Refining a minibinder against the MEL-26 MATH domain

The starting design is a 75-residue minibinder that lays its fourth strand alongside a strand of its target, the MATH domain of maternal effect lethal 26 (MEL-26) from Caenorhabditis elegans. All structures and outcomes here are computed, with no laboratory measurement behind them.

Target sequence: KVQHTWTVKNFSHCYQEYLENFVYLQRGDEQLTWSIKIYPKGNGENNKDFVFLCLNRVINNNVKAGKIGFKSQFKLRTAENKDIEMRIHPNPSHSDYVSYIKRDVLFPQIMPRDMIIVNVEI

Starting binder sequence: SVMGFRLAFSFRKNGLLIEVVLQPQRKDKDKNGDYYLWALDIKKSDGNSTIELFKAKTEKEALEKMEETLKVQFN

Here is the predicted structure of the unmutated complex.
């Protein structure tokens, strides 16, 4: 099991389409890589009222595609380490794991600190 | 120009390798004129990372913000 903590300060200033970070899991000689993406205003569709968190397995030339299911999920927390409830997309079409929350629900919970803490467990 | 700026370096502190990247993300405008949105990305070898977004008009201001942040966090 691997836990990764990604803290984003001043999240309301995020004008980028998404922020991306990577999580690595070493299994023997093999390094498995996942991409974490945070979309502050939708994921490029008519979903601009939502924040999306997307987890994708990154497959490269040096990493065998795993057929073994990894149980992966996000937890999102405030600066006070309080859990923020997110909805889980049941059948994401282009990501391994997708969760989302409406901006109008998210921002009152994180202000005035304007910080989100993303925990990823794999 | 400012949008071409990128500063990346690493150092060791408290048994951790610390990797820092400072880079502008976007040029924008508010009531006070043009500014840049900057990202200060700090990754630690223990798996914890932080990205801080902030506004600054110049490279000098962004560098000062970075230096202050590192001093507070690692001093």
């Amino acid at each position: 099991k691997v836990q990764h903590t990604w803290t984003v300060k001043n999240f309301s200033h995020c004008y980028q389409e998404y922020l991306e970070n990577f999580v690595y899991l070493q299994r023997g000689d093999e390094q498995l890589t996942w991409s974490i993406k945070i979309y502050p205003k939708g994921n490029g569709e008519n979903n601009k009222d939502f924040v999306f968190l997307c987890l994708n397995r990154v497959i490269n030339n040096n990493v065998k595609a795993g057929k073994i299911g990894f149980k992966s999920q996000f937890k999102l927390r405030t600066a006070e380490n309080k859990d923020i409830e997110m909805r889980i997309h049941p059948n994401p079409s282009h990501s391994d794991y997708v969760s989302y929350i409406k901006r109008d629900v998210l921002f009152p919970q994180i202000m005035p600190r304007d910080m989100i803490i993303v925990n990823v467990e794999i | 120009s400012v949008m071409g700026f990128r500063l990346a370096f690493s150092f060791r502190k408290n048994g951790l390798l610390i990797e820092v990247v400072l880079q502008p993300q976007r040029k924008d405008k508010d009531k006070n004129g043009d500014y840049y949105l900057w990202a200060l990305d700090i990754k630690k070898s223990d798996g914890n990372s932080t990205i801080e977004l902030f506004k600054a008009k110049t490279e000098k201001e962004a560098l000062e913000k970075m230096e202050e942040t590192l001093k507070v966090q690692f001093n």

Binder residues S49, I51 and L53 pair backbone to backbone with target T5, T7 and K9. I51 also rests against target W6, V8 and L19, while K43 and S49 hydrogen-bond to target N21. Binder Q25, R26, L37, L53 and K55 gather around the target stretch from H13 to Q16. Each round makes replacements in the baseline, the best binder so far.

Round 1 makes Q25D/L40A. Q25 hydrogen-bonds to target Q16, while L40 has no lasting contact. Predicted target engagement is comparable to the baseline, which stays in place. D25 still touches target Q16 but loses the hydrogen bond, suggesting that this bond is dispensable here.

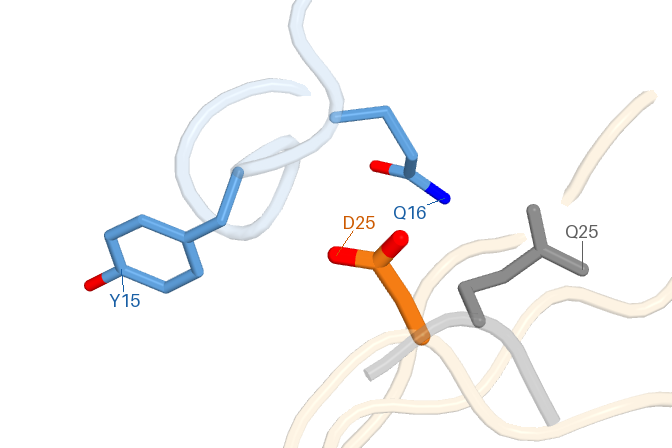
Q25D beside target Y15 and Q16, with the old side chain gray, the new one orange and target residues blue. In every panel, a dashed line is a polar contact in that particular model; the description keeps to bonds found in a majority of the models.

Round 2 tries V2P/A39S/I51L. Only I51 is at the interface, against target W6, V8 and L19. Modelled binding holds steady, and the baseline is unchanged. L51 keeps the backbone pairing and target L19 but gives up the other two neighbors, so a similar aliphatic side chain appears tolerable.

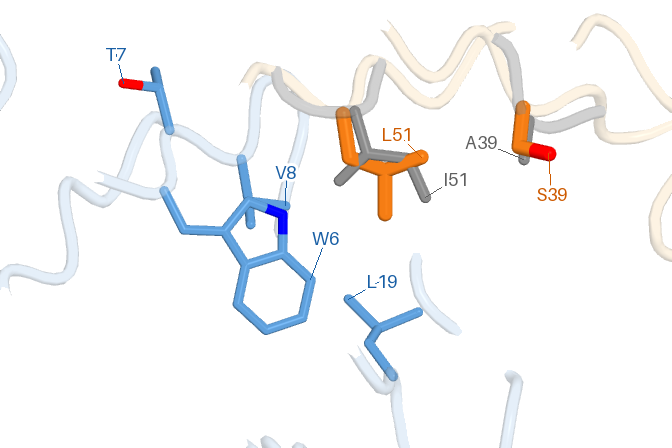
I51L and A39S, shown with target W6, T7, V8 and L19.

Round 3 introduces R26Y/S49L/K55H. R26 lies against target Y15, S49 pairs with the target strand and bonds to its N21, and K55 touches target H13. Predicted affinity decreases sharply, and the set is discarded. The binder can no longer be placed reliably. Losing the polar group at 49 is one possible cause, but the three effects cannot be separated.

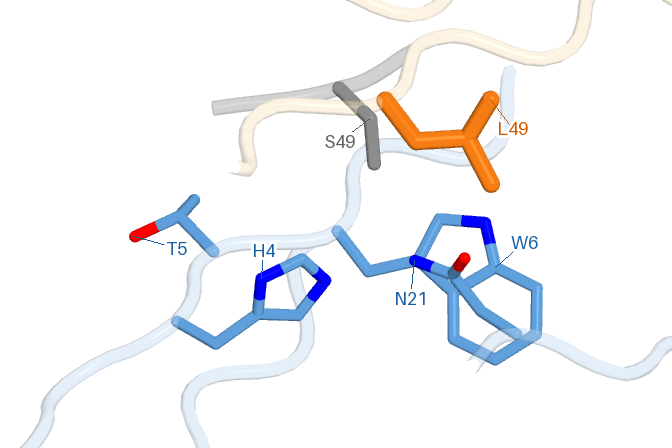
S49L with target H4, T5, W6 and N21.

Round 4 makes D28L/S49D/L53F. D28 grazes target Y15, S49 bonds to target N21, and L53 sits against target H13 and C14. With these replacements, binding is expected to be greatly improved, and the variant becomes the baseline. D49 hydrogen-bonds to both target H4 and N21, F53 reaches target V8, C14 and L19, and L28 makes no regular contact. The carboxylate plausibly suits the two hydrogen-bond donors, while the larger ring covers more nonpolar surface, although neither can take sole credit.

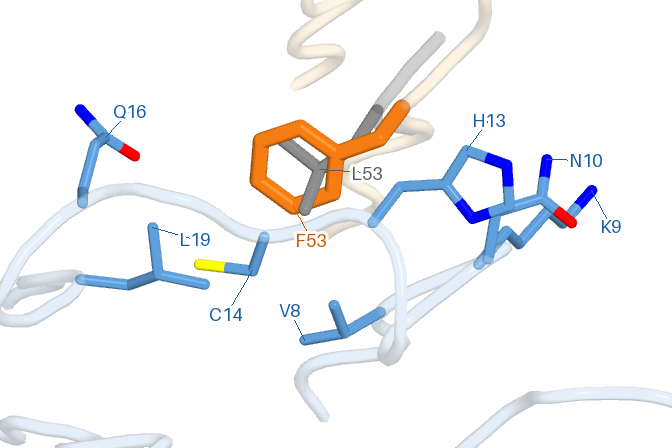
L53F among target V8, H13, C14, L19 and their neighbors.

Round 5 tests D49Y/E52N/F53R. D49 bonds to target H4 and N21, E52 lies along target K9, and F53 covers the nonpolar patch. Predicted engagement is greatly reduced relative to the baseline, which stands. No dependable binding arrangement emerges. A charged arginine should suit that patch poorly, though the loss of two acidic groups may also contribute.

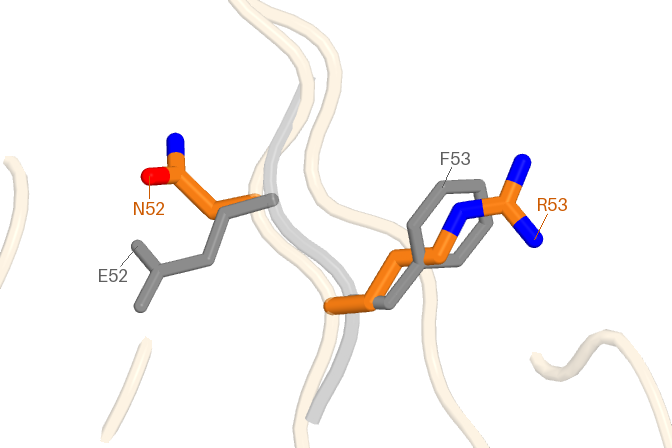
F53R and E52N, with the old binder overlaid on the new pose and no target residue near enough to draw.

Round 6 tries N48D/D49S. N48 only brushes target T5, while D49 bonds to target H4 and N21. Modelled binding probably drops, and the pair is left behind. D48 gains a hydrogen bond to the backbone of target T5, but S49 keeps only its strand pairing. This fits a preference for aspartate at 49 without establishing it.

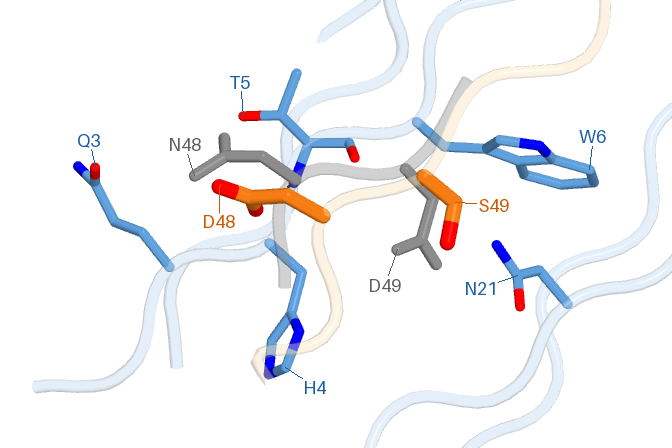
D49S and N48D with target Q3, H4, T5, W6 and N21.

Round 7 introduces Q25L/E52Y/F53H. Q25 bonds to target Q16, E52 touches target K9, and F53 contacts target V8, C14 and L19. As a result, predicted affinity decreases steeply, and nothing is kept. The binder's placement becomes uncertain. Histidine is aromatic but smaller and more polar than phenylalanine, so it may cover the patch badly; its two companions could share the blame.

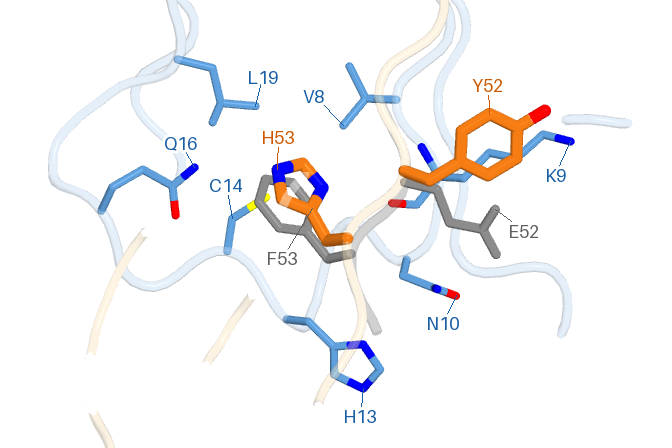
F53H and E52Y with target residues including V8, K9, C14 and L19.

Round 8 makes K44A/I51L. K44 has no persistent contact, and I51, paired with the target strand, now leans on target V8. Binding is expected to be slightly improved, and both replacements enter the baseline. L51 touches target L19 instead, and binder Q25 gains packing and a backbone hydrogen bond with target Y15. Since the set containing I51L in round 2 is neutral, the small gain may depend on K44A or on the changed surroundings, including F53.

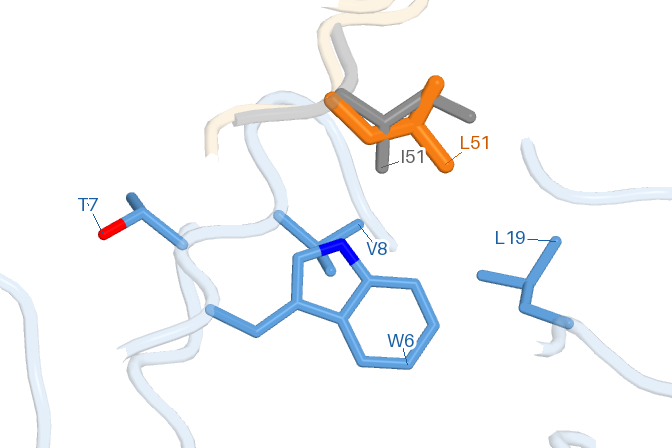
I51L with target W6, T7, V8 and L19.

Round 9 tests G47A/E52P. The G47 backbone bonds to target H4 and T5, and E52 rests on target K9. Predicted engagement falls far below the baseline, and the pair is rejected. No trustworthy complex is found. Proline lacks an amide hydrogen and tends to distort strands, making it the likelier culprit, although alanine could also restrict the backbone at 47.

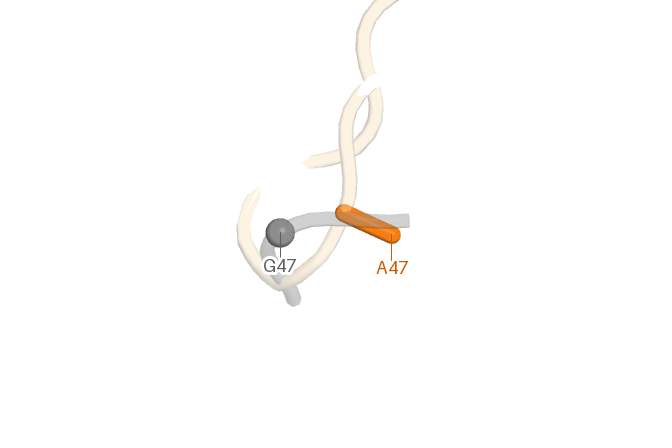
G47A, with the old binder overlaid on the new pose and no target residue within drawing range.

Round 10 tries P24A/R26K. P24 makes no sustained contact, while R26 lies against target Y15. Modelled binding rises slightly, and both are carried forward. K26 touches the same tyrosine and A24 adds no contact, so the interface offers no clear explanation. Removing a proline may ease the binder's second strand.

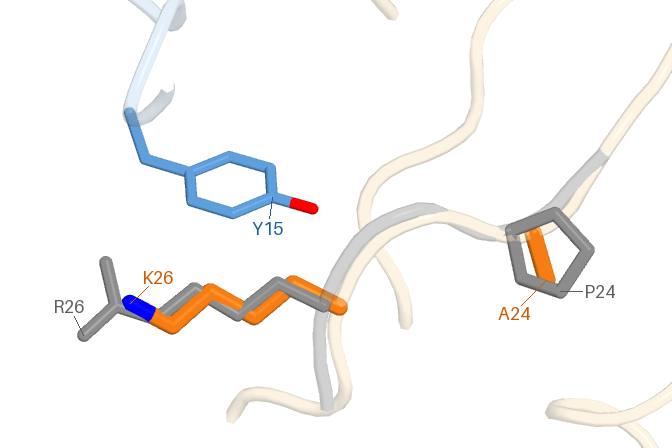
R26K and P24A with target Y15.

Round 11 introduces G47Y/L51S. Both original residues bond to the target strand through their backbones, and L51 also touches target L19. Predicted affinity decreases, so the baseline is retained. Y47 rests on target H4 and S51 hydrogen-bonds to target W6, but the contact between position 51 and target L19 disappears, as does the bond from K43 to target N21. A new polar bond may be poor compensation for lost hydrophobic packing.

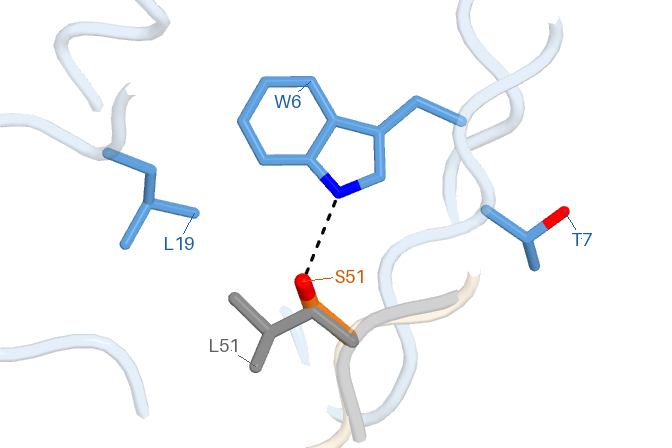
L51S with target W6, T7 and L19.

Round 12 makes D46Y/D49L/K55Q. D46 skims target Q3, D49 bonds to target H4 and N21, and K55 touches target H13. Binding is expected to be severely compromised, and the set is dropped. Y46 reaches target Y24 and Q31, and Q55 stays against target H13. L49 lies against target W6 and N21 but cannot make side-chain hydrogen bonds, and G47 loses its pairing with target T5. As in round 3, leucine seems ill suited to this polar site.

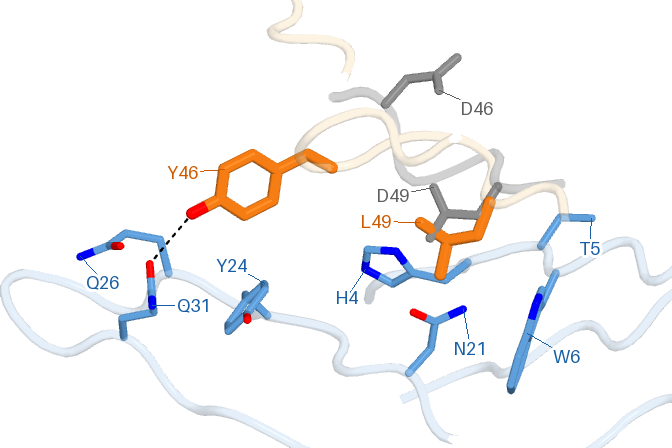
D49L and D46Y with target residues including H4, W6, N21, Y24 and Q31.

Round 13 tests Q25L/E52Q. Q25 bonds to target Q16 and, through its backbone, to target Y15; E52 lies along target K9. Predicted engagement is reduced, and the baseline stays. L25 keeps the backbone bond and rests on the tyrosine but loses the bond to target Q16, while K43 loses its bond to target N21. Q52 still touches the lysine. Because round 1 tolerates losing the bond to target Q16, the missing negative charge at 52 is a plausible cause, as is reduced polarity at 25.

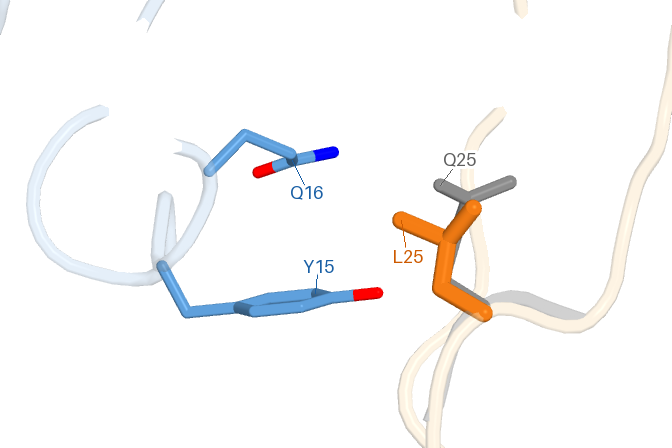
Q25L with target Y15 and Q16.

Round 14 tries A39S/E67K, in the binder's third strand and its helix. Neither original residue has a stable target contact. Modelled binding rises, and this variant becomes the baseline. The new residues also stay off the interface, while Q25 shifts a hydrogen bond from target Q16 to Y15 and F53 loses touch with target V8. The benefit is presumably indirect, and A39S also belongs to the neutral set of round 2, so its source remains unclear.

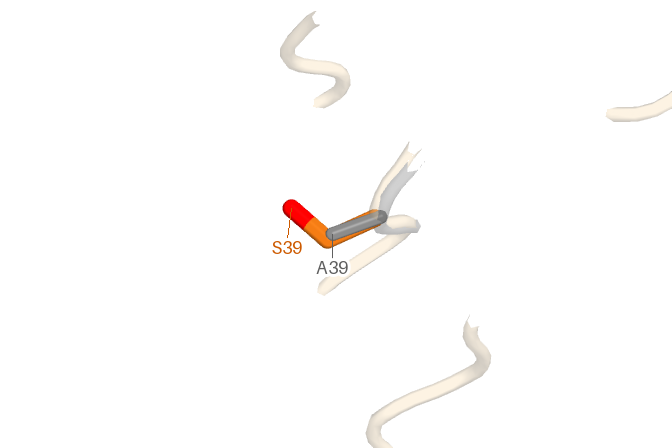
A39S, with no target residue close enough to show.

Round 15 introduces T50N/E52Y, replacing two residues that rest against target K9. Predicted affinity decreases, and neither is adopted. N50 only grazes target T7 and K9, Y52 contacts target K9 and N10, and Q25 leaves target Y15 for Q16. Threonine favors strands and glutamate complements lysine's charge, so losing either property could outweigh the ring's extra contact.

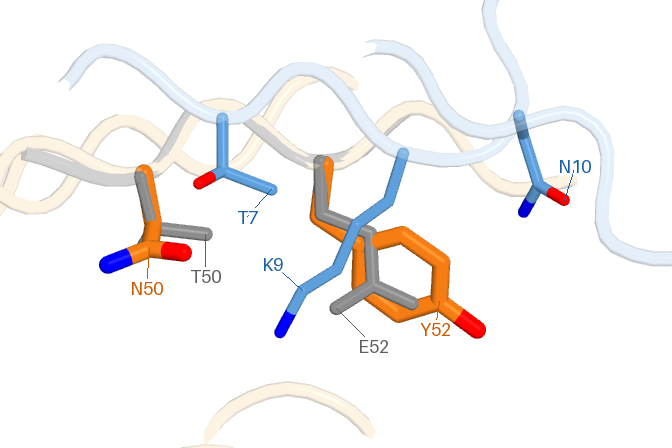
E52Y and T50N with target T7, K9 and N10.

Round 16 makes L37F/F53H. L37 touches target H13 and Y15, while F53 now covers target H13, C14, Q16 and L19. Binding is expected to be much weaker, and the baseline is kept. F37 retains both neighbors, whereas H53 hydrogen-bonds to target Q16 but loses the ring's packing and the backbone pairing with target K9. Together with rounds 5 and 7, this suggests that position 53 needs a hydrophobic side chain.

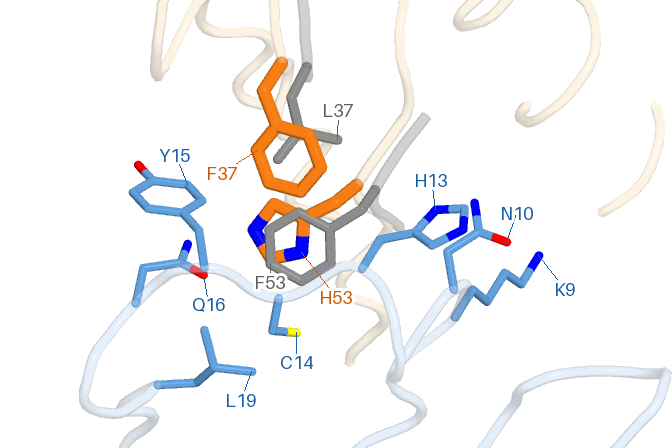
F53H and L37F with target residues including H13, C14, Y15, Q16 and L19.

Round 17 tests L37Y/N48H/L51F. L37 contacts target H13 and Y15, N48 brushes target T5, and L51 touches target L19. Predicted engagement is greatly reduced, and the set is rejected. Y37 loses target Y15, and H48 settles against target T5. F51 keeps target L19, but F53 loses it and meets target Y15, which suggests that a second ring crowds the first out of position.

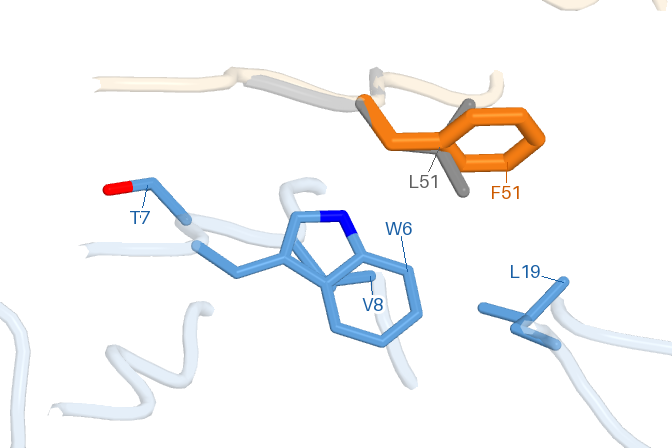
L51F with target W6, T7, V8 and L19.

The best design overall is the baseline from round 14, carrying P24A/R26K/D28L/A39S/K44A/S49D/I51L/L53F/E67K. Its interface is confidently modelled, and its predicted binding is far better than that of the starting design.

Final binder sequence: SVMGFRLAFSFRKNGLLIEVVLQAQKKLKDKNGDYYLWSLDIKASDGNDTLEFFKAKTEKEALEKMKETLKVQFN

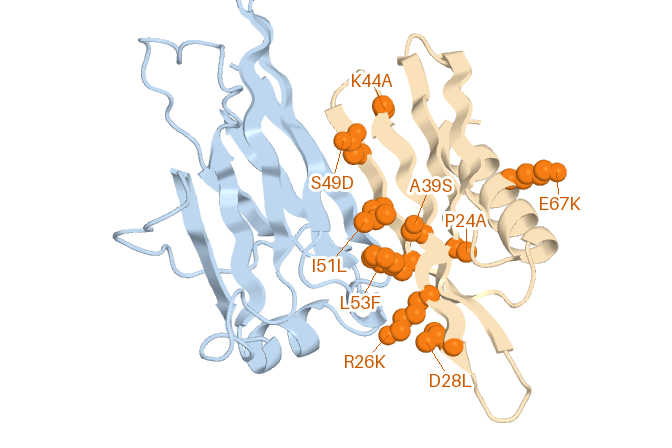
The whole final complex, with the target pale blue, the binder pale orange and side chains that differ from the start as orange spheres.

Against this target, the predictions favor a regular binder strand whose positions 47, 49, 51 and 53 pair with the backbone of target T5, T7 and K9. Along it, they favor aspartate at 49 to bond with target H4 and N21, a medium aliphatic residue such as leucine at 51 against target L19, and phenylalanine at 53 over target H13, C14, Q16 and L19. Threonine at 50 and glutamate at 52 suit target K9. Supporting contacts come from Q25, K26, L37 and K55 around target H13 and Y15, and from K43 at target N21.

The predictions disfavor variants with hydrophobic or aromatic residues at 49, serine or phenylalanine at 51, proline or loss of the negative charge at 52, polar or charged residues at 53, leucine at 25, or aromatic rings at 37. Each preference is inferred from replacements made in combination, and the most consistent are a hydrogen-bonding acid at 49 and a nonpolar ring at 53.